Editing a nanobody against a bacterial DUF4325 domain-containing protein

Target sequence: MKETIKKSVYQIVGNSLCVEADDGLKVSAIVSEFIKNKQPIDLSFLNVQMLTSAFLNTAIGILYRDFSENDIKEYLSVSDIDATDAVLLKRVVSTAKIFYSDPDRIRNSLKEVLEESK

Starting nanobody: EVQLVESGGGLVKPGGSLRLSCAASGFTGDVLLQAWFRQAPGKEREFVSKIKQDGSISYADSVKGRFTISRDNAKNSLYLQMNSLRAEDTAVYYCARLVEVDDRQEVIWGQGTLVTVSS

Predicted starting complex, target first:
């Protein structure tokens, strides 16, 4: 049985300000490898002092693009997150599930881009 | 537009005290938290203290017991009482706000106030 490995968001980002989308990509890159390897991971938000949806969309929300909800639930857990940050995370996850589950999303976005570039 | 202006910095001897103030103006949206950060020469900006919308307060380990954050919502102001100052506390101190408008969060920074702790 594989034990859960704890990873610090603060240590992955190198900063207590978790506000930039590019820093979120560092987190999702690591989490993606754990899910691919069927290795349980716990993301700790200890010492994270500011948190935005821009960061969380790329850190966690983007995982719903590449993995099933069941795989994410099985392998990813979150700890040391306060109530207000947890509400923000819940909103990000709910939005990501809807956004990445729509098969017409990419088709509709491409239509809009091609029409605007005229 | 939204502005944060710090004041109260200066030169103080080790063991001394200073009180920093941060006045906000031109603000719209929800203030999710207010914070103090500091940046010493050659270092990255580091967390000092924050107060959240619900009133909960946090401090960096290096300042616990010496610094006290407070706010006055009526004056739209944030304060940092700094006691038992050390040379290591020398830095530019910034106040910051995390604000939310239309489900988007932004960090707003002040210009900074210099605190020098020196014999």
């Amino acid at each position: 049985m594989k034990e859960t490995i704890k990873k610090s968001v603060y240590q992955i980002v190198g900063n207590s300000l978790c506000v930039e989308a590019d820093d979120g990509l560092k987190v999702s890159a690591i989490v993606s490898e754990f899910i691919k390897n069927k290795q349980p991971i716990d993301l700790s938000f200890l010492n994270v002092q500011m948190l935005t949806s821009a960061f969380l969309n790329t850190a966690i929300g983007i995982l719903y693009r590449d993995f099933s909800e069941n795989d994410i639930k099985e392998y990813l857990s979150v700890s040391d997150i306060d109530a207000t940050d947890a509400v923000l995370l819940k909103r990000v996850v709910s939005t990501a599930k809807i956004f990445y589950s729509d098969p017409d999303r990419i088709r509709n976005s491409l239509k809009e881009v091609l029409e605007e570039s005229k | 537009e939204v502005q944060l202006v710090e004041s109260g910095g200066g030169l103080v001897k080790p063991g001394g005290s200073l009180r920093l103030s941060c006045a906000a103006s031109g603000f719209t949206g929800d203030v999710l938290l207010q914070a103090w950060f500091r940046q010493a020469p050659g270092k990255e900006r580091e967390f000092v203290s924050k107060i959240k919308q619900d009133g909960s307060i946090s401090y960096a380990d290096s300042v616990k017991g010496r610094f006290t954050i407070s706010r006055d919502n009526a004056k739209n102001s944030l304060y940092l009482q700094m006691n038992s100052l050390r040379a290591e506390d020398t830095a530019v101190y910034y106040c910051a706000r995390l604000v939310e408008v239309d489900d988007r969060q932004e960090v707003i920074w002040g210009q900074g106030t210099l605190v020098t702790v020196s014999s």

The site combines loops and helices. Target L17, V19 and M50 offer a hydrophobic surface, target Q49 and S53 offer hydrogen bonds, and target D82 and R91 supply charges. Structures and outcomes are all computed: a model's assessment of the interface, not an experiment, decides each answer.

Numbering runs sequentially along each chain, without an antibody scheme, and residues belong to the nanobody unless marked as the target's. Each mutant is made from, and compared with, the best design so far, called the incumbent.

Mutant 1. Will the target be bound less tightly after K50S/L98N? Prediction: Yes, far less tightly. In the incumbent, K50 in CDR2 hydrogen-bonds to the backbone and side chain of target Q49, while L98 in CDR3 grazes target M50, L51 and T52. Serine may be too short to replace lysine, but the mutant cannot be placed reliably, so its contacts are unknown.

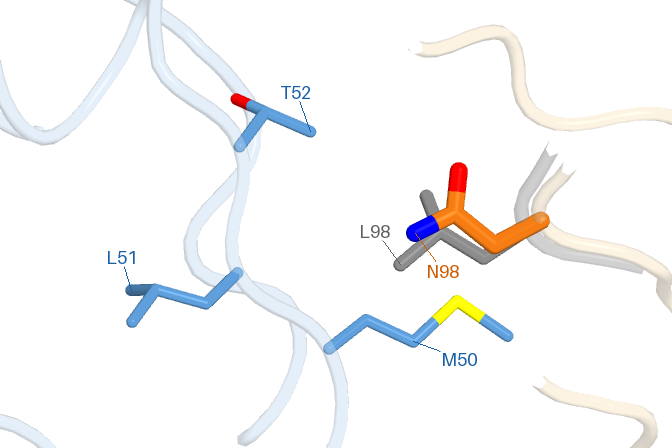
L98N overlaid on the incumbent's pose near target M50, L51 and T52, with the old side chain gray, the new one orange and target residues blue. These views use one predicted model apiece and draw its polar contacts as dashes; some don't hold up in repeat predictions, and the text doesn't count them.

Mutant 2. Is binding to the target worse or better with K52Y/Q105T? Prediction: Worse. In CDR2, tyrosine trades the salt bridge between K52 and target D82 for a hydrogen bond and packing against target D82 and T84. In CDR3, T105 still hydrogen-bonds to target S53, but its packing moves from target T52 to L88. The lost charge pair may outweigh the new contacts.

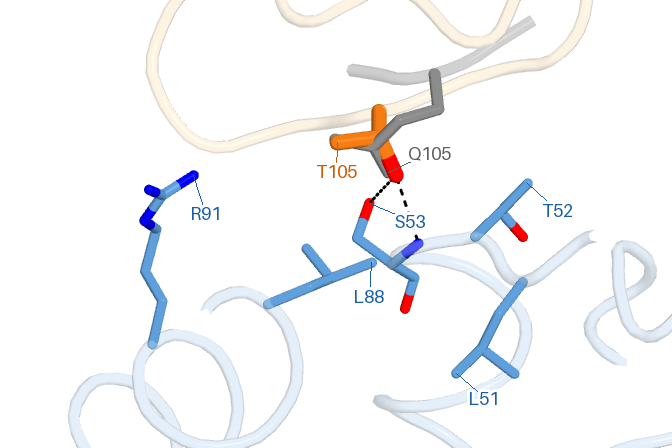
Q105T beside target L51, T52, S53, L88 and R91.

Mutant 3. How does K50H/K52N change binding to the target? Prediction: It erodes binding severely. Both CDR2 lysines give way to shorter, largely neutral residues, and no dependable binding geometry emerges. Their reach and charge probably suit target Q49 and D82 better than the replacements do.

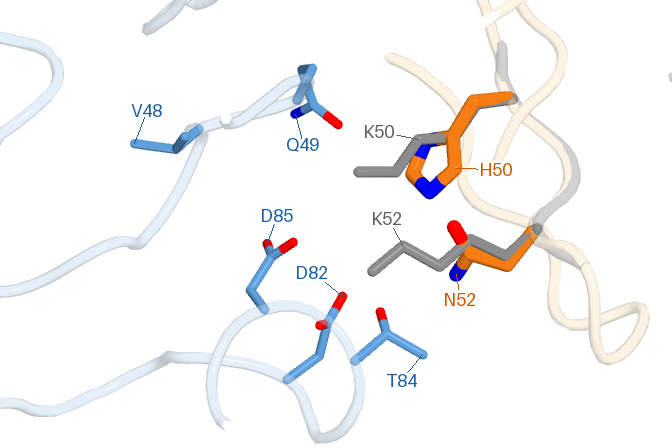
K50H/K52N overlaid on the incumbent's pose near target Q49, D82 and T84.

Mutant 4. Would Q105I/V107F outcompete the incumbent for the target? Prediction: No, plausibly it would lose by a wide margin. In CDR3, isoleucine cannot make the side-chain hydrogen bonds that Q105 offers target S53, and phenylalanine may crowd the spot where V107 meets target V19 and M50. The modelled complex is too uncertain to confirm either idea.

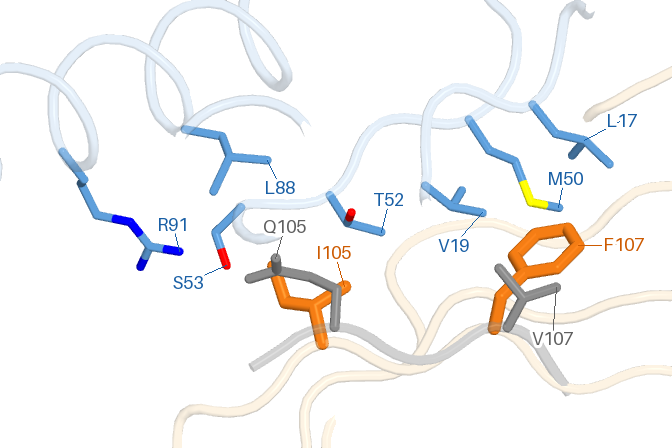
Q105I/V107F overlaid on the incumbent's pose near target V19, M50, T52 and S53.

Mutant 5. Does L33I/E106T render the nanobody less effective at binding the target? Prediction: No, more effective, and this mutant becomes the incumbent. I33 in CDR1 rests against target M50 as leucine does, and L98 now packs there too. Position 106 in CDR3 has no lasting target contact before or after. A snugger fit around the methionine may explain the gain, though neither edit can be credited alone.

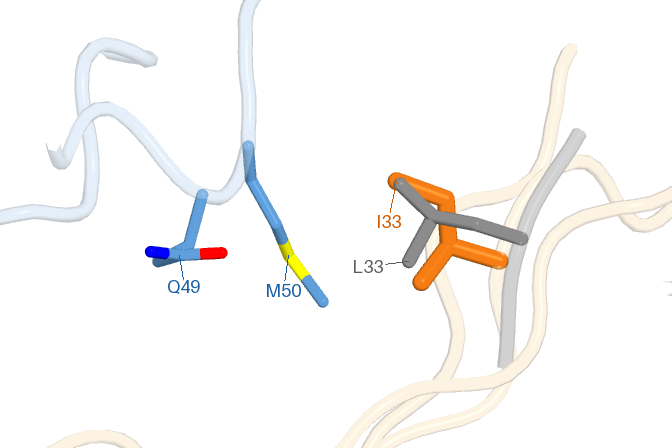
L33I beside target Q49 and M50.

Mutant 6. Will the target be bound less tightly after K52Y/R104E? Prediction: Yes, much less tightly. The incumbent's K52 forms a salt bridge with target D82 and a hydrogen bond with target T84, whereas R104 in CDR3 has no stable partner. Losing the bridge may again hurt, perhaps compounded by the charge reversal, but the model finds no convincing placement.

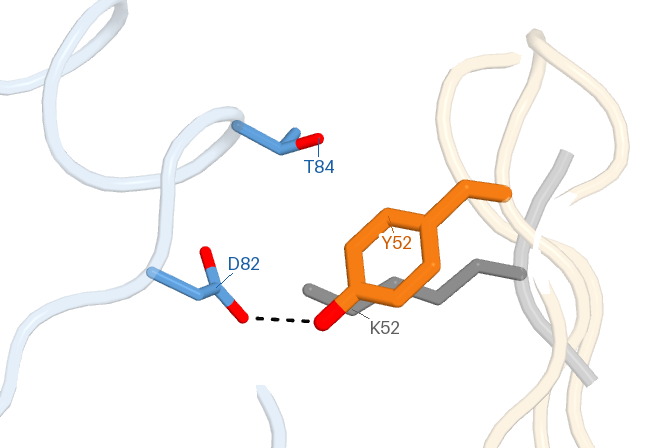
K52Y beside target D82 and T84.

Mutant 7. Is binding to the target worse or better with K50N/L98Q? Prediction: Far worse. Asparagine may fall short of target Q49, which K50 reaches, and glutamine puts a polar group where leucine lies against target M50. These remain inferences, since the mutant's position on the target is unresolved.

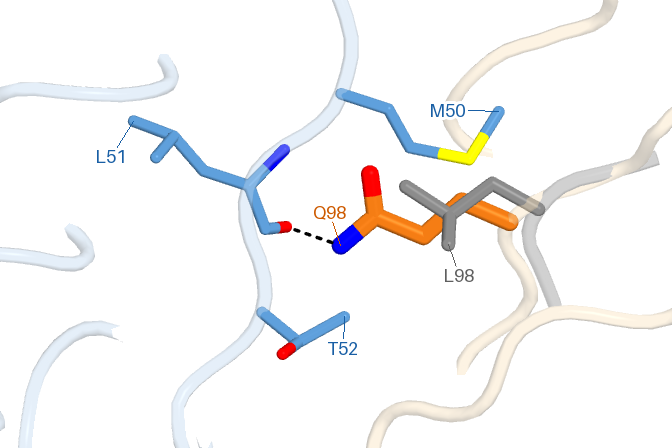
L98Q beside target M50, L51 and T52.

Mutant 8. How does K50H/V107F change binding to the target? Prediction: It weakens binding sharply. Rings replace both the flexible lysine at target Q49 and the compact valine at target V19 and M50. As in the earlier mutants carrying either edit, no trustworthy complex forms, which suggests a poor fit without showing which ring is responsible.

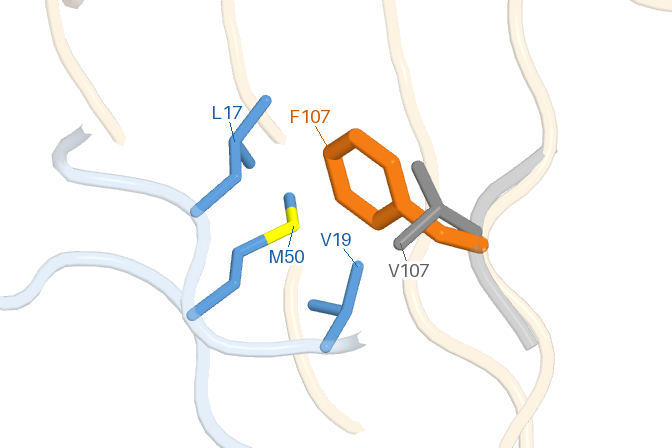
V107F overlaid on the incumbent's pose near target L17, V19 and M50.

Mutant 9. Would A35S/L98N outcompete the incumbent for the target? Prediction: No, it would probably lose badly. Position 35 in CDR1 only skims target M50 either way. N98 keeps its packing against that methionine and adds a hydrogen bond to the backbone of target L51. Elsewhere, F37 gains contact with target M50 while I33 loses it, and Q105 leaves target T52 and rearranges its bonds to target S53. The added bond apparently cannot offset the disturbed packing.

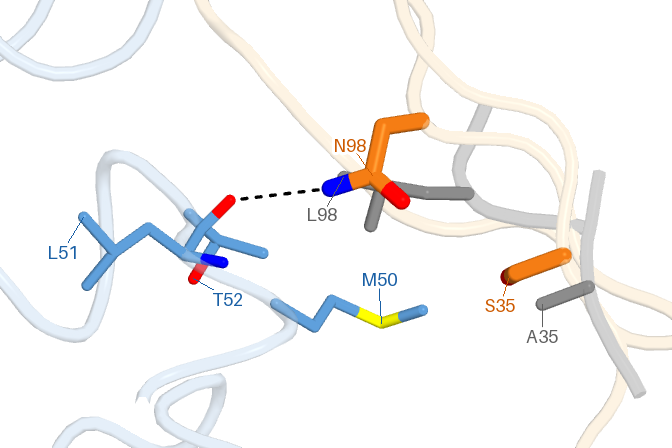
A35S/L98N beside target M50, L51 and T52.

Mutant 10. Does D103P/R104G render the nanobody less effective at binding the target? Prediction: Yes, far less effective. D103 in CDR3 has a salt bridge to target R91 and a hydrogen bond from its own backbone to target S53. Proline keeps neither, and G104 merely brushes that serine. L98 and Q105 also lose contacts, so placing rigid proline beside flexible glycine may reshape the loop.

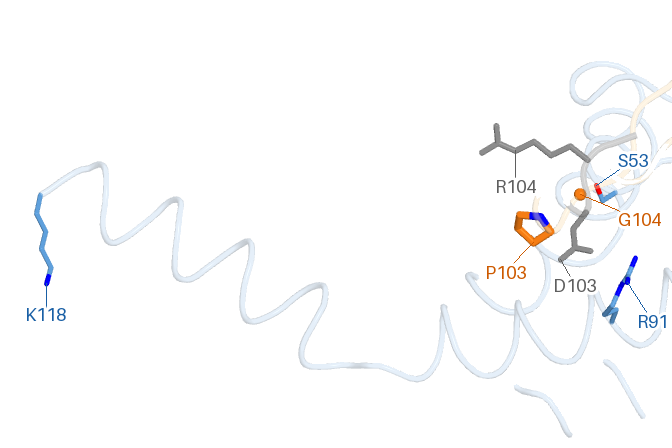
D103P/R104G with target S53, R91 and K118.

Mutant 11. Will the target be bound less tightly after L98H/E100L? Prediction: Yes, far less tightly. Leucine cannot preserve the salt bridge from E100 in CDR3 to target R91, and histidine brings a polar ring to the contact with target M50. Either could be costly, and there is no reliable structure to distinguish them.

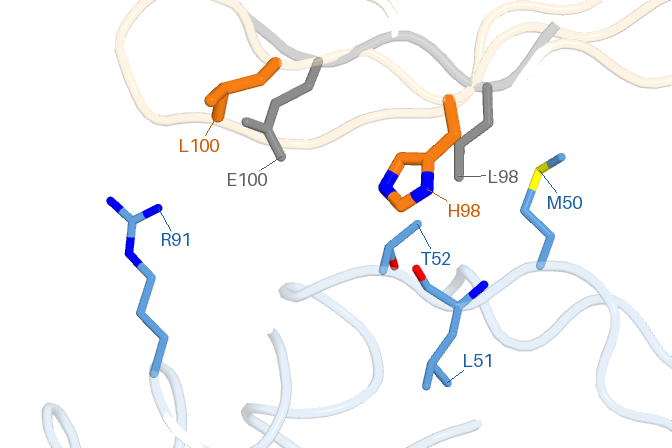
L98H/E100L with target M50, L51, T52 and R91.

Mutant 12. Is binding to the target worse or better with K50Q/R104D? Prediction: Much worse, with no settled binding mode. Glutamine can donate hydrogen bonds but lacks the charge that K50 presents to target Q49. R104 has no steady contact to lose, although an acid there could be unfavorable in itself.

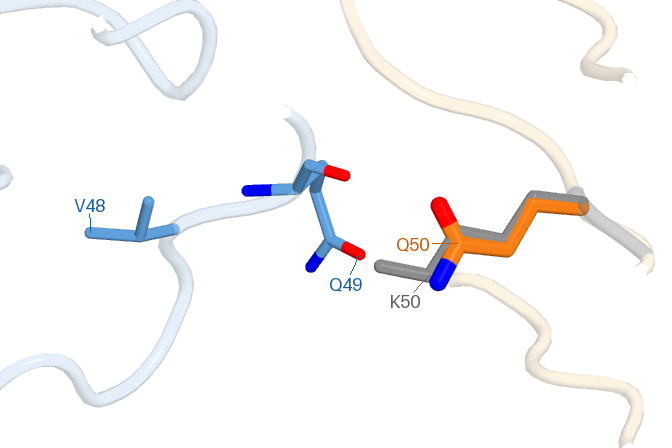
K50Q overlaid on the incumbent's pose near target V48 and Q49.

Mutant 13. How does D103R/Q105N change binding to the target? Prediction: It boosts binding, and both edits join the incumbent. The shorter N105 pairs backbone to backbone with target S53 and packs against target L88 instead of T52. In the framework, F37 gains target M50, while E44 and the backbone of R45 hydrogen-bond to target N15. These gains seem to outweigh an apparent cost: R103 gives up the aspartate's contacts and puts a positive charge near target R91.

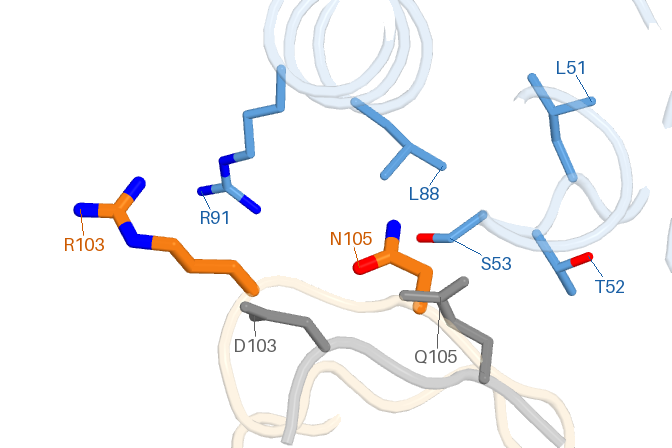
D103R/Q105N with target T52, S53, L88 and R91.

Mutant 14. Would E100R/R104K outcompete the incumbent for the target? Prediction: No, plausibly it would fall far behind. Position 100 exchanges its salt bridge with target R91 for a like-charge encounter, and K104 makes only glancing contact with target S53, where R104 packs. With R103 already nearby, repulsion is a likely cause.

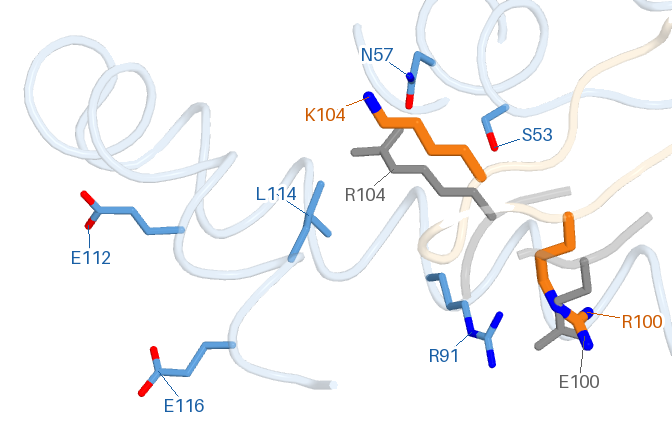
E100R/R104K with target S53, N57 and R91.

Mutant 15. Does E100D/R104Y render the nanobody less effective at binding the target? Prediction: No, more effective, making this the new incumbent. D100 retains the salt bridge to target R91, and Y104 takes over the packing against target S53. A shorter acid or an aromatic ring may fit better, but the unchanged contacts do not explain the gain.

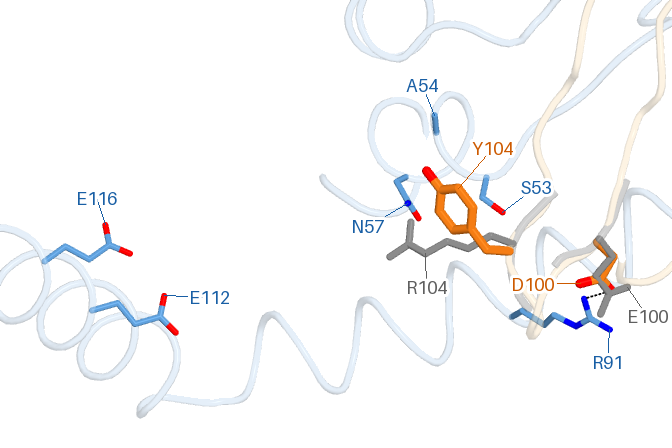
E100D/R104Y with target S53, A54, N57 and R91.

Mutant 16. Will the target be bound less tightly after L98W/R103D? Prediction: Yes, much less tightly, with no credible placement. In this incumbent, L98 lightly touches target M50, L51 and T52, and R103 packs against target R91 despite their like charges. Earlier incumbents accommodate D103, so tryptophan's bulk is the likelier problem, though it is not tested alone.

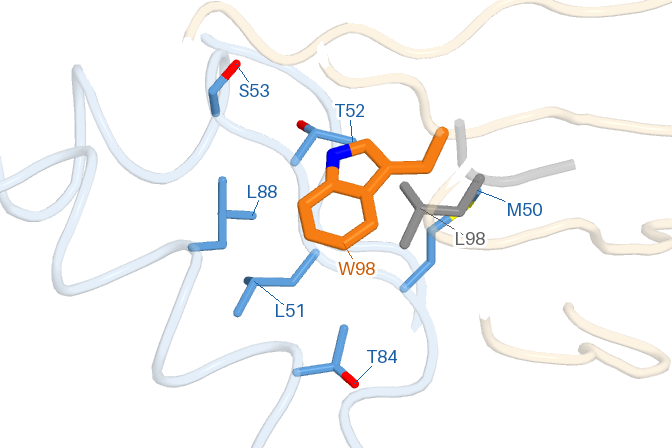
L98W with target M50, L51, T52 and L88.

Mutant 17. Is binding to the target worse or better with Y104R/T106K? Prediction: Worse. Restoring arginine loosens the contact with target S53, while position 106 only grazes target T52 either way. L98 gains packing against target M50, but V107 loses it. This fits a preference for Y104, though the lysine could also be responsible.

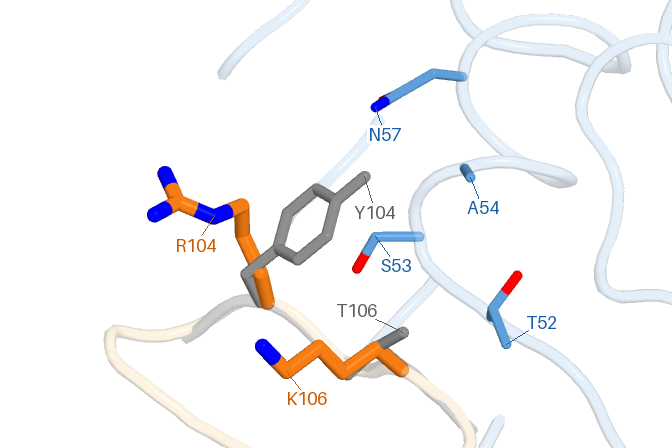
Y104R/T106K with target T52, S53, A54 and N57.

Mutant 18. How does L98Y/R103Q change binding to the target? Prediction: It erodes binding. Y98 turns leucine's light touch into packing against target M50, L51 and T52, and hydrogen-bonds to the backbone of target L51. Q103 stays against target R91 without the like charge. E44 loses its bond to target N15, but otherwise the contacts look favorable and do little to explain the decline.

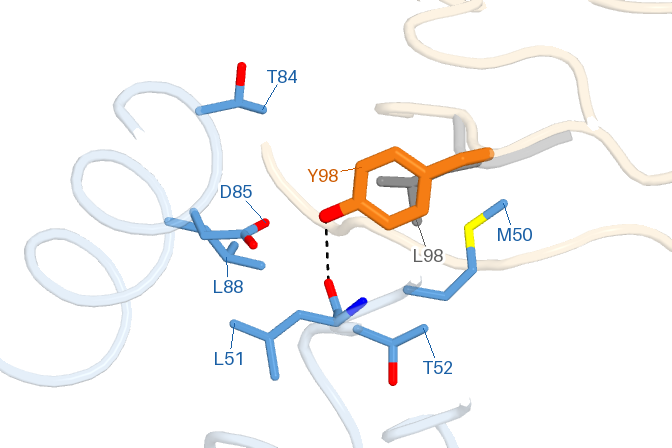
L98Y with target M50, L51, T52 and T84.

The best design is mutant 15, which carries L33I/E100D/D103R/R104Y/Q105N/E106T. It has a confidently modelled interface and is predicted to bind far better than the start.

Final nanobody: EVQLVESGGGLVKPGGSLRLSCAASGFTGDVLIQAWFRQAPGKEREFVSKIKQDGSISYADSVKGRFTISRDNAKNSLYLQMNSLRAEDTAVYYCARLVDVDRYNTVIWGQGTLVTVSS

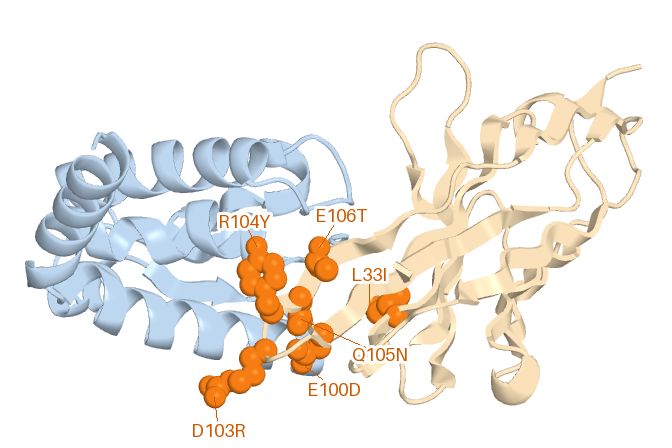
The whole final complex, with the target pale blue, the nanobody pale orange and side chains that differ from the start as orange spheres.

What does this target want from a binder? The predictions favor hydrophobic cover for target L17, V19 and M50, supplied by I33, F37, V107 and W109, with leucine nearby at 98. Around it they favor lysines at 50 and 52 for target Q49 and D82, and an acid at 100 for target R91. In the best CDR3, Y104 rests against target S53, while N105 bonds to that serine through its backbone and packs against target L88. R103 is tolerated beside target R91, and framework E44 and R45 reach target N15.

The predictions disfavor mutants that replace either CDR2 lysine, remove the acid at 100, put polar or aromatic residues at 98 or phenylalanine at 107, make 104 acidic, or place proline and glycine at 103 and 104. Extra contacts alone do not ensure better predicted binding. Because every mutant carries a pair of edits, each single-position preference remains an inference.